Tuning a minibinder against a bacterial CheW-like protein

The target was a bacterial protein containing a CheW-like domain. Its binding site consisted mostly of beta strands, with a short helical stretch, and mixed hydrophobic side chains with polar and charged ones.

Target sequence: MDQISCYCIFKIDDQLYGVAVSHVEKIIRAAAVIPLPEGPETIIGLLNVEGRVLPVVNIRKKWHLPERAMEVDDRIILFKAGALVSFIVNGVEGIVQFDHLKFHEAEEIHPGLQRYIEGVGRFNNSSVIIVDMARFFNDQEFICMEKVAADHE

The starting design, a 92-residue minibinder: MRLLFLDEFDEELLDQLEELIKELLKKKGFKVPEDEDLFSSPLMFYDPENNIYRLFARVKLEDDDDEVLVFLEFILSDNKVTLRRAMVSREE

In silico complex, binder last:
Amino acid sequence: MDQISCYCIFKIDDQLYGVAVSHVEKIIRAAAVIPLPEGPETIIGLLNVEGRVLPVVNIRKKWHLPERAMEVDDRIILFKAGALVSFIVNGVEGIVQFDHLKFHEAEEIHPGLQRYIEGVGRFNNSSVIIVDMARFFNDQEFICMEKVAADHE
Amino acid sequence: MRLLFLDEFDEELLDQLEELIKELLKKKGFKVPEDEDLFSSPLMFYDPENNIYRLFARVKLEDDDDEVLVFLEFILSDNKVTLRRAMVSREE
């Protein structure tokens, strides 16, 4: 049985990123996020999707990008990496299959992201940073969730 | 390429896609649920320059905890689906 090696391509500001589509549970339109006033700064808040409550990770904060208010054309990606989490992107551009990934010096772009970069592809004549977001979230989420639970007891 | 949501589609088209996926999975020996809601959250894209649709779906099998991933590439003409490519993969 053939294995599907497709990537979901999304945009944050002017940079394209790709993640394995097998981890993408759902993509929804921009929706109101429930604030978590005493939560960690790396969690924007909570999202209720069809009765399931999941965290909205502030990837801009973790990647040292400028903060930005959510806009109507933003999308929310529900991502399964063990647990179900979500994050906000500025657009979802497509699904592609890459034959070969090439190395370049992408690890100098985002200090909080460098060790999760799997390579670089091309989409519509633009570079796409392929990221192991499942490993990224697993490293970050357990620490954040444990802290939130401890702080609210 | 442009992301599409389920509420942008004709129900007759969704029925066609669901039937195609069911037939594809049955031909490959998978036991497909008899539930009419096969799709929970497909990812769909449309490329207007090439008039090609791409669909990625997760299908939970009957009596199995694993999922099957389905990728379809198709053309839509006169509300009829013409399949160009299909791939099926089992996650373990």

All structures and binding effects here were computed, not measured, and may be mistaken.

At the start, the binder's strands lay against the target around Val21 to Ile27 and Val92 to Ile95, while its N-terminal loop reached target Arg29. Each round applied mutations to the best design so far. Mutated residues always belong to the binder, and target residues are labelled as such.

Round 1 tried Arg54Gln, which was predicted to be beneficial. Arginine, on the binder's second strand, had only grazed target Ile95. Glutamine packed against that residue and hydrogen-bonded to its backbone, suggesting that a shorter, neutral amide suited this strand. Binder Met1 also gained a backbone hydrogen bond with target Glu93. The mutation was carried forward.

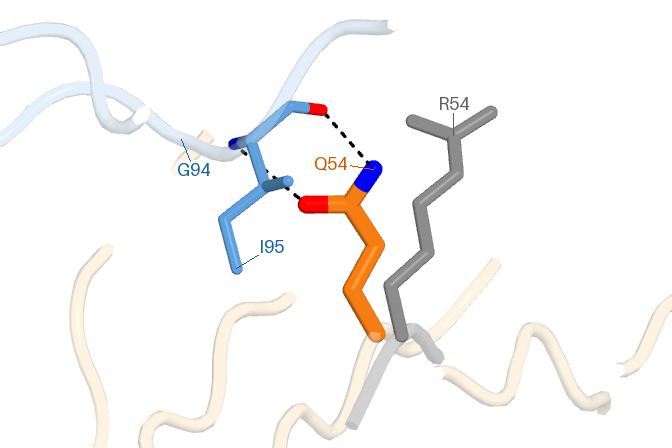
Arg54Gln beside target Gly94 and Ile95, with the old side chain gray, the new one orange and the target's residues blue. The close-ups each come from a single predicted structure, whose polar contacts are dashed; a bond that most other predictions lack is treated as absent in the text.

In round 2, Phe45Leu was predicted to be deleterious. From the first strand, phenylalanine had covered target Val92, Glu93, Gly94 and Ile95, and leucine no longer reached Glu93. Glycine has no side chain, so this stretch probably offered a flat surface better covered by a ring.

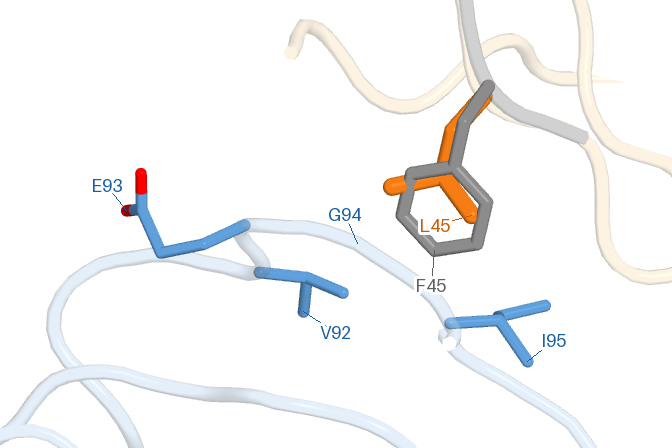
Phe45Leu with target Val92, Glu93, Gly94 and Ile95.

Round 3 combined Glu8Met + Phe45His + Phe71Leu + Arg85Met, a set predicted to be strongly deleterious. The binder could not be placed reliably on the target. A more polar ring at 45 and the removal of Arg85, which had hydrogen-bonded to target Gln97, were plausible causes, but neither was isolated.

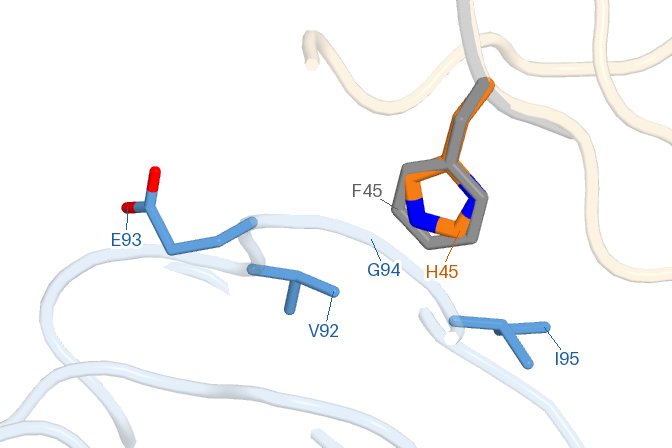
Phe45His alongside target Val92 through Ile95.

Phe45Trp + Gln54Arg + Leu69Phe + Phe71Trp, in round 4, was predicted to be strongly deleterious. The larger aromatics still touched the target, but restoring arginine removed the hydrogen bond to target Ile95, and binder Met1 lost its bond to target Glu93. Undoing round 1 probably explained part of the damage, and crowding may have added to it.

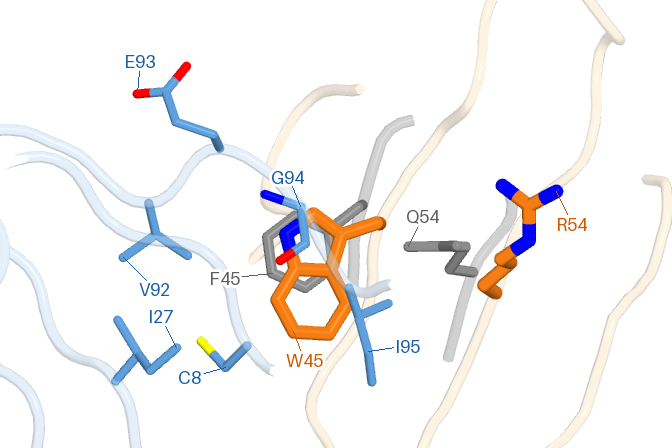
Phe45Trp and Gln54Arg among target Cys8, Ile27 and Val92 through Ile95.

Round 5 brought Ser41Trp + Leu43Tyr + Phe45Asn + Arg85Tyr, and the predicted effect was strongly deleterious. No dependable bound structure emerged. Leu43 had nestled among target Val24, Ile27 and Ile95, where tyrosine may have been too large, and a small, polar asparagine was unlikely to replace the Phe45 ring.

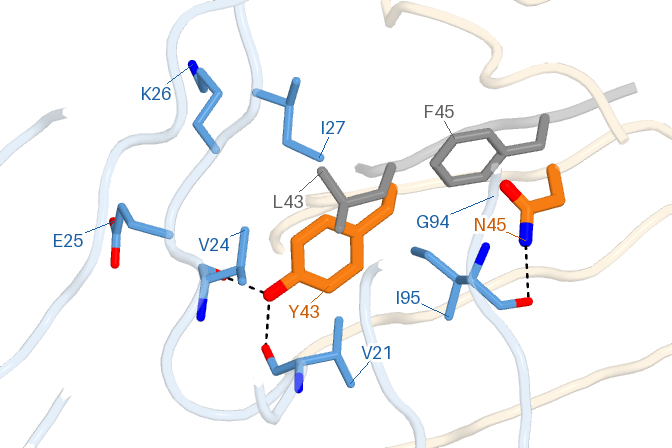
Leu43Tyr and Phe45Asn near target Val24, Ile27, Gly94 and Ile95.

In round 6, the pair Leu43Met + Phe45Tyr was predicted to be strongly deleterious. Both positions kept their partners, and methionine even added target Val21. However, binder Met1 and Gln54 lost their hydrogen bonds to the target backbone. The extra hydroxyl or the longer methionine may have nudged the binder out of alignment.

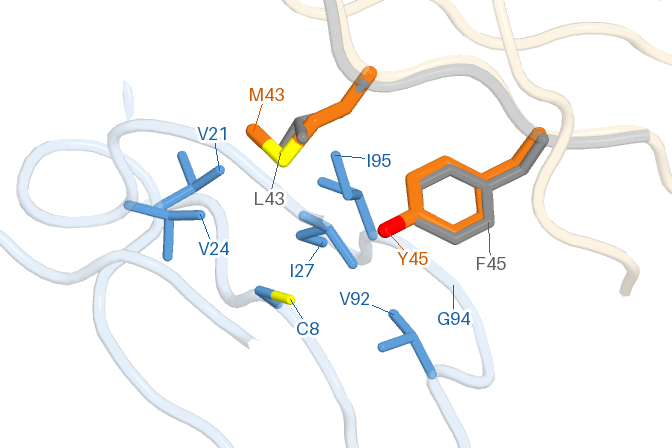
Leu43Met and Phe45Tyr with target Val21, Val24, Ile27, Val92 and Ile95.

Round 7 tested Phe5Lys + Val32Leu + Phe71Tyr + Met87Glu, which was predicted to be deleterious. Phe5, in the N-terminal loop, had rested against target Ile28, Arg29 and Arg75. Lysine gave up that packing and put a positive charge near target Arg29, whose salt bridge with binder Asp7 disappeared. This seemed the likeliest cause, since positions 71 and 87 still engaged the target and 32 stayed off the interface.

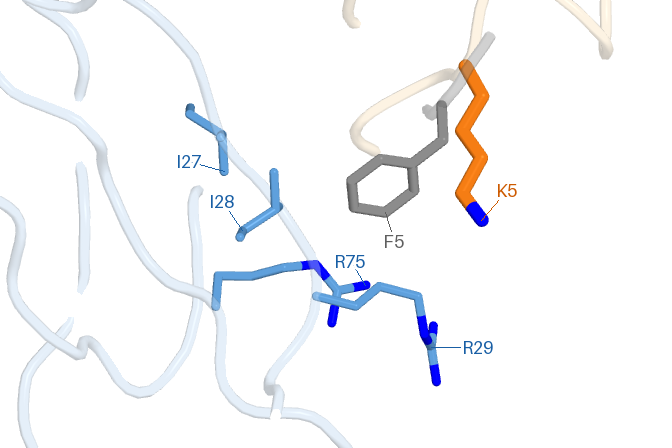
Phe5Lys beside target Ile27, Ile28, Arg29 and Arg75.

Gln54Glu + Glu91Leu followed in round 8 and was predicted to be deleterious. Leu91 picked up packing against target Ser22, but Glu54 lost the hydrogen bond to target Ile95 and scarcely reached it. Glutamate has nearly glutamine's shape but is charged and cannot donate a hydrogen bond, which suggested that the amide itself mattered.

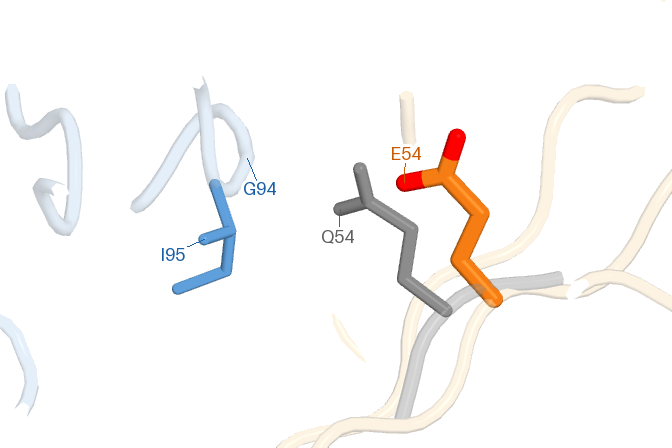
Gln54Glu next to target Gly94 and Ile95.

For round 9, Phe45Leu + Gln54Val + Phe56Ile + Leu69Phe was predicted to be strongly deleterious. The binder's placement became uncertain. The set repeated the round 2 substitution, removed the Gln54 amide and replaced a ring at 56 that had touched target Val21 and Ile95, so several losses probably added up.

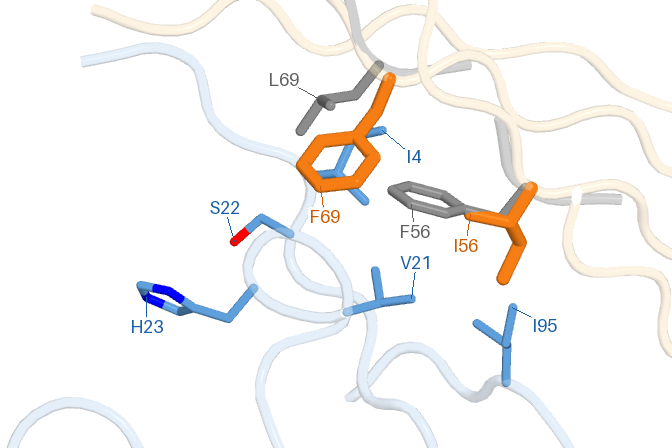
Leu69Phe and Phe56Ile laid onto the earlier design's pose, near target Ile4, Val21, Ser22 and Ile95.

Round 10 introduced Phe71Tyr + Arg85Lys, predicted to be beneficial. On the third strand, tyrosine leaned on target Ile95 as phenylalanine had. On the fourth, lysine preserved the positive charge and the hydrogen bond to target Gln97. These similar contacts did not explain the gain, and neither mutation could be credited alone. Both joined Gln54 in the best design so far.

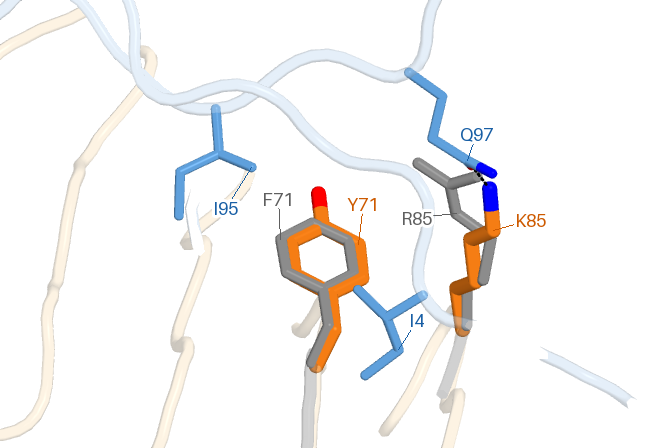
Phe71Tyr and Arg85Lys with target Ile4, Ile95 and Gln97.

In round 11, Leu43Ile + Glu92Asn was predicted to be neutral. Isoleucine, equally sized and similarly hydrophobic, kept leucine's contacts with target Val24 and Ile27. Asn92, at the binder's C terminus, merely brushed target Gln3. The pair was not kept.

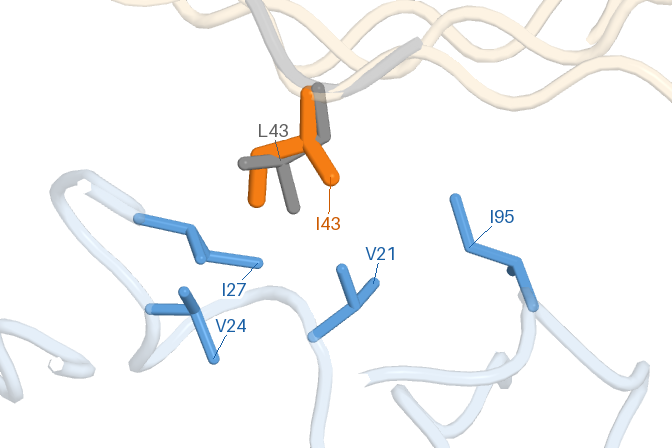
Leu43Ile among target Val21, Val24, Ile27 and Ile95.

Round 12 made Asp7Glu + Phe45Leu + Gln54Leu + Met87Asn, together predicted to be strongly deleterious. There was no trustworthy complex to inspect. As in round 9, the Phe45 ring and the Gln54 amide were both gone, which probably left too little to hold the target's Val92 to Ile95 strand.

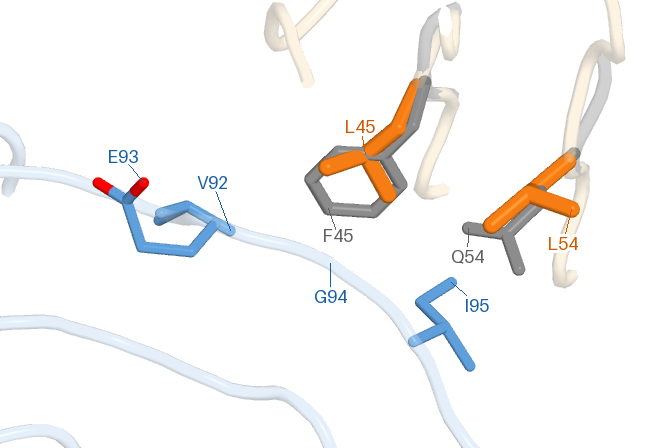
Phe45Leu and Gln54Leu along target Val92 through Ile95.

Phe5Lys + Leu43Ile + Pro48Glu + Glu92Asn, tried in round 13, was predicted to be deleterious. Lysine again traded aromatic packing for a like charge beside target Arg29, and binder Asp7 again lost its salt bridge. With the mutations at 43 and 92 neutral together earlier, and position 48 making no lasting contact, Phe5Lys was the main suspect.

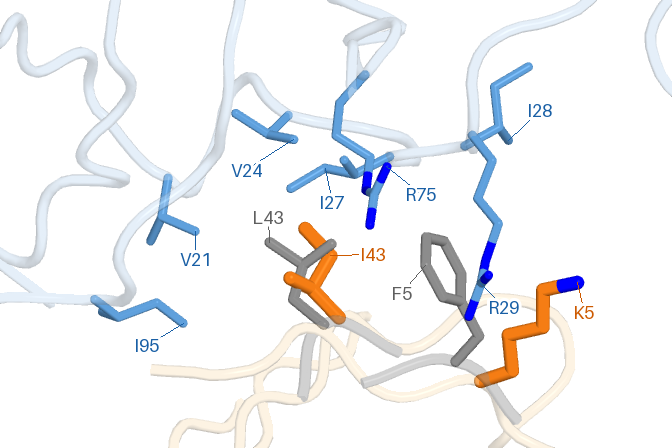
Leu43Ile and Phe5Lys with target Val24, Ile27, Ile28, Arg29 and Arg75.

Round 14 paired Lys26Arg + Leu43Ile, and the effect was predicted to be neutral. Position 26, in the binder's helix, did not engage the target with either side chain, while Ile43 once more matched leucine against target Val24 and Ile27. The best design so far was unchanged.

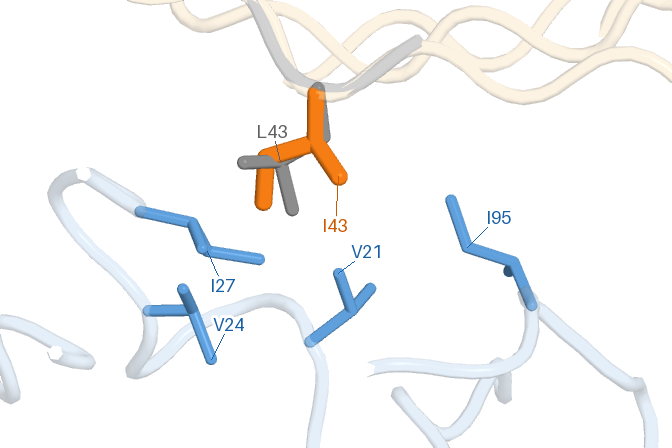
Leu43Ile beside target Val21, Val24, Ile27 and Ile95.

In round 15, Glu36Ala + Val70Ala was predicted to be deleterious. Glu36, in a loop, had no stable target partner, and Val70 had only skimmed target Ile4, so direct contacts explained little. Alanine favors strands less than valine does and may have loosened the binder's sheet. Other contacts did shift, with binder Ser41 leaving target Lys26 and binder Phe56 moving from target Ile4 to Ile95.

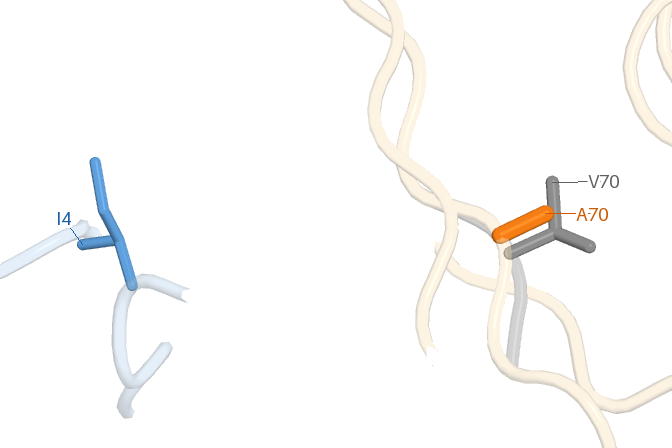
Val70Ala near target Ile4.

Round 16 applied Leu3Lys + Leu43Phe + Gln54Lys + Leu69Val, which was predicted to be strongly deleterious. No clear binding arrangement was found. Leu3 had lain against target Arg75 and Val92, where lysine risked repulsion from the arginine. Extra bulk at 43 and loss of the amide at 54 could also have contributed.

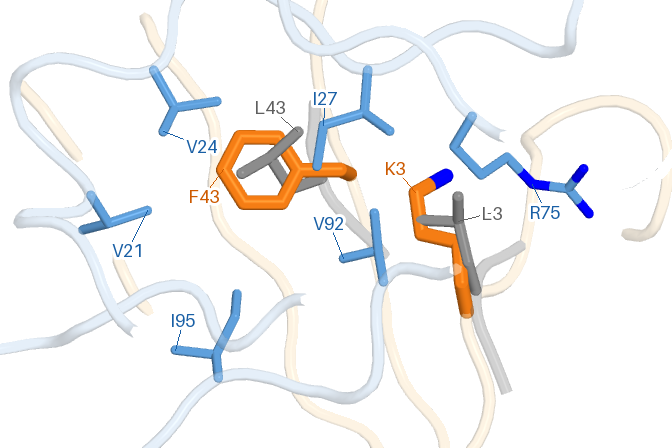
Leu43Phe and Leu3Lys with target Val24, Ile27, Arg75 and Val92.

Ser41Asn + Leu69Glu + Met87Leu + Arg90Thr, in round 17, was predicted to be beneficial. On the third strand, Leu69 had simply touched target Ser22, whereas glutamate also hydrogen-bonded to it and reached target Ile4. Leu87 kept methionine's contact with target Ile4 and added Gln97. Asn41 stayed against target Lys26, and position 90 remained unengaged. Giving the serine a polar partner was a plausible source of the gain, though it was not tested alone. All four mutations were carried forward.

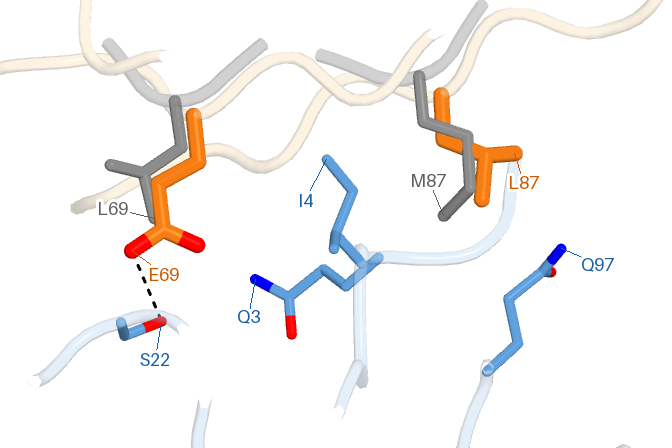
Leu69Glu and Met87Leu with target Gln3, Ile4, Ser22 and Gln97.

Round 18 tried Glu8His + Phe45His + Arg58Ser + Glu69Leu, a combination predicted to be strongly deleterious. The complex could not be modelled with confidence. Glu8 had formed a salt bridge with target Arg29, Arg58 had hydrogen-bonded to the backbone of target Val21, Ser22 and Val24, and Glu69 had bonded to target Ser22. Replacing them along with Phe45 probably removed anchors right across the site.

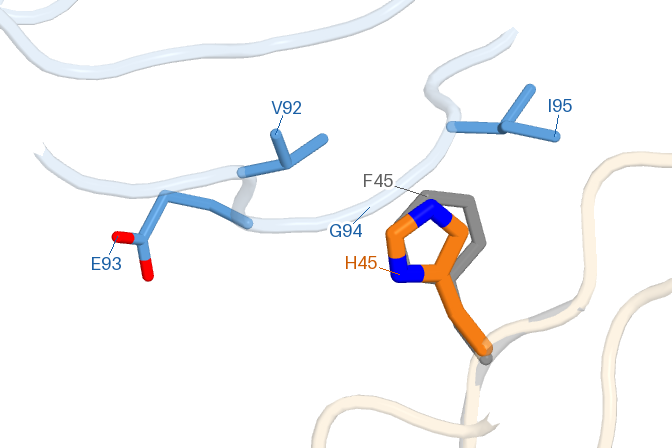
Phe45His laid onto the earlier design's pose, beside target Val92 through Ile95.

The best design overall came from round 17 and carried Ser41Asn + Arg54Gln + Leu69Glu + Phe71Tyr + Arg85Lys + Met87Leu + Arg90Thr. Together these were predicted to be strongly beneficial relative to the start, and the interface was modelled with confidence.

Final sequence: MRLLFLDEFDEELLDQLEELIKELLKKKGFKVPEDEDLFSNPLMFYDPENNIYQLFARVKLEDDDDEVEVYLEFILSDNKVTLRKALVSTEE

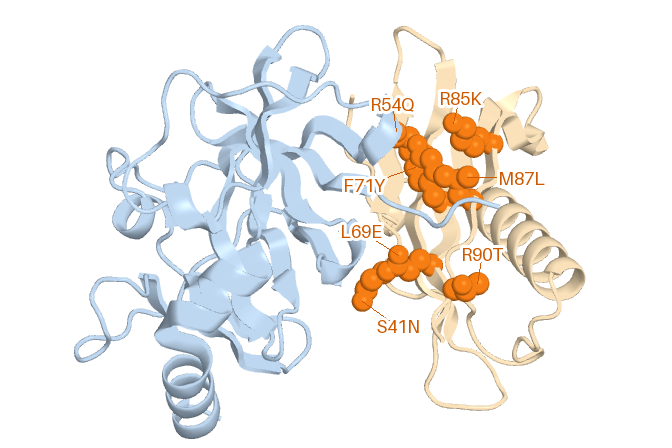
The whole final complex, with the target pale blue, the binder pale orange and side chains that differ from the start as orange spheres.

Along the target's Val92 to Ile95 strand, the predictions favored a plain phenylalanine ring at binder position 45 and a glutamine at 54 to bond with the backbone. These were the only preferences established by single mutations. Evidence from combinations favored leucine or isoleucine at 43 against target Val24 and Ile27. Around target Arg29 and Arg75, it pointed to hydrophobic packing from binder Leu3 and Phe5, with acidic residues at 7 and 8. Near target Ser22, the preferred design used binder Arg58 and Glu69 for hydrogen bonds, while binder Tyr71 and Leu87 covered target Ile4.

The predictions argued against replacing Phe45, even with a close relative, against a charged or purely hydrophobic residue at 54, and against lysine beside the target's arginines. More tentatively, they disfavored aromatic bulk at 43 and trimming positions 36 and 70 to alanine, although those side chains hardly met the target.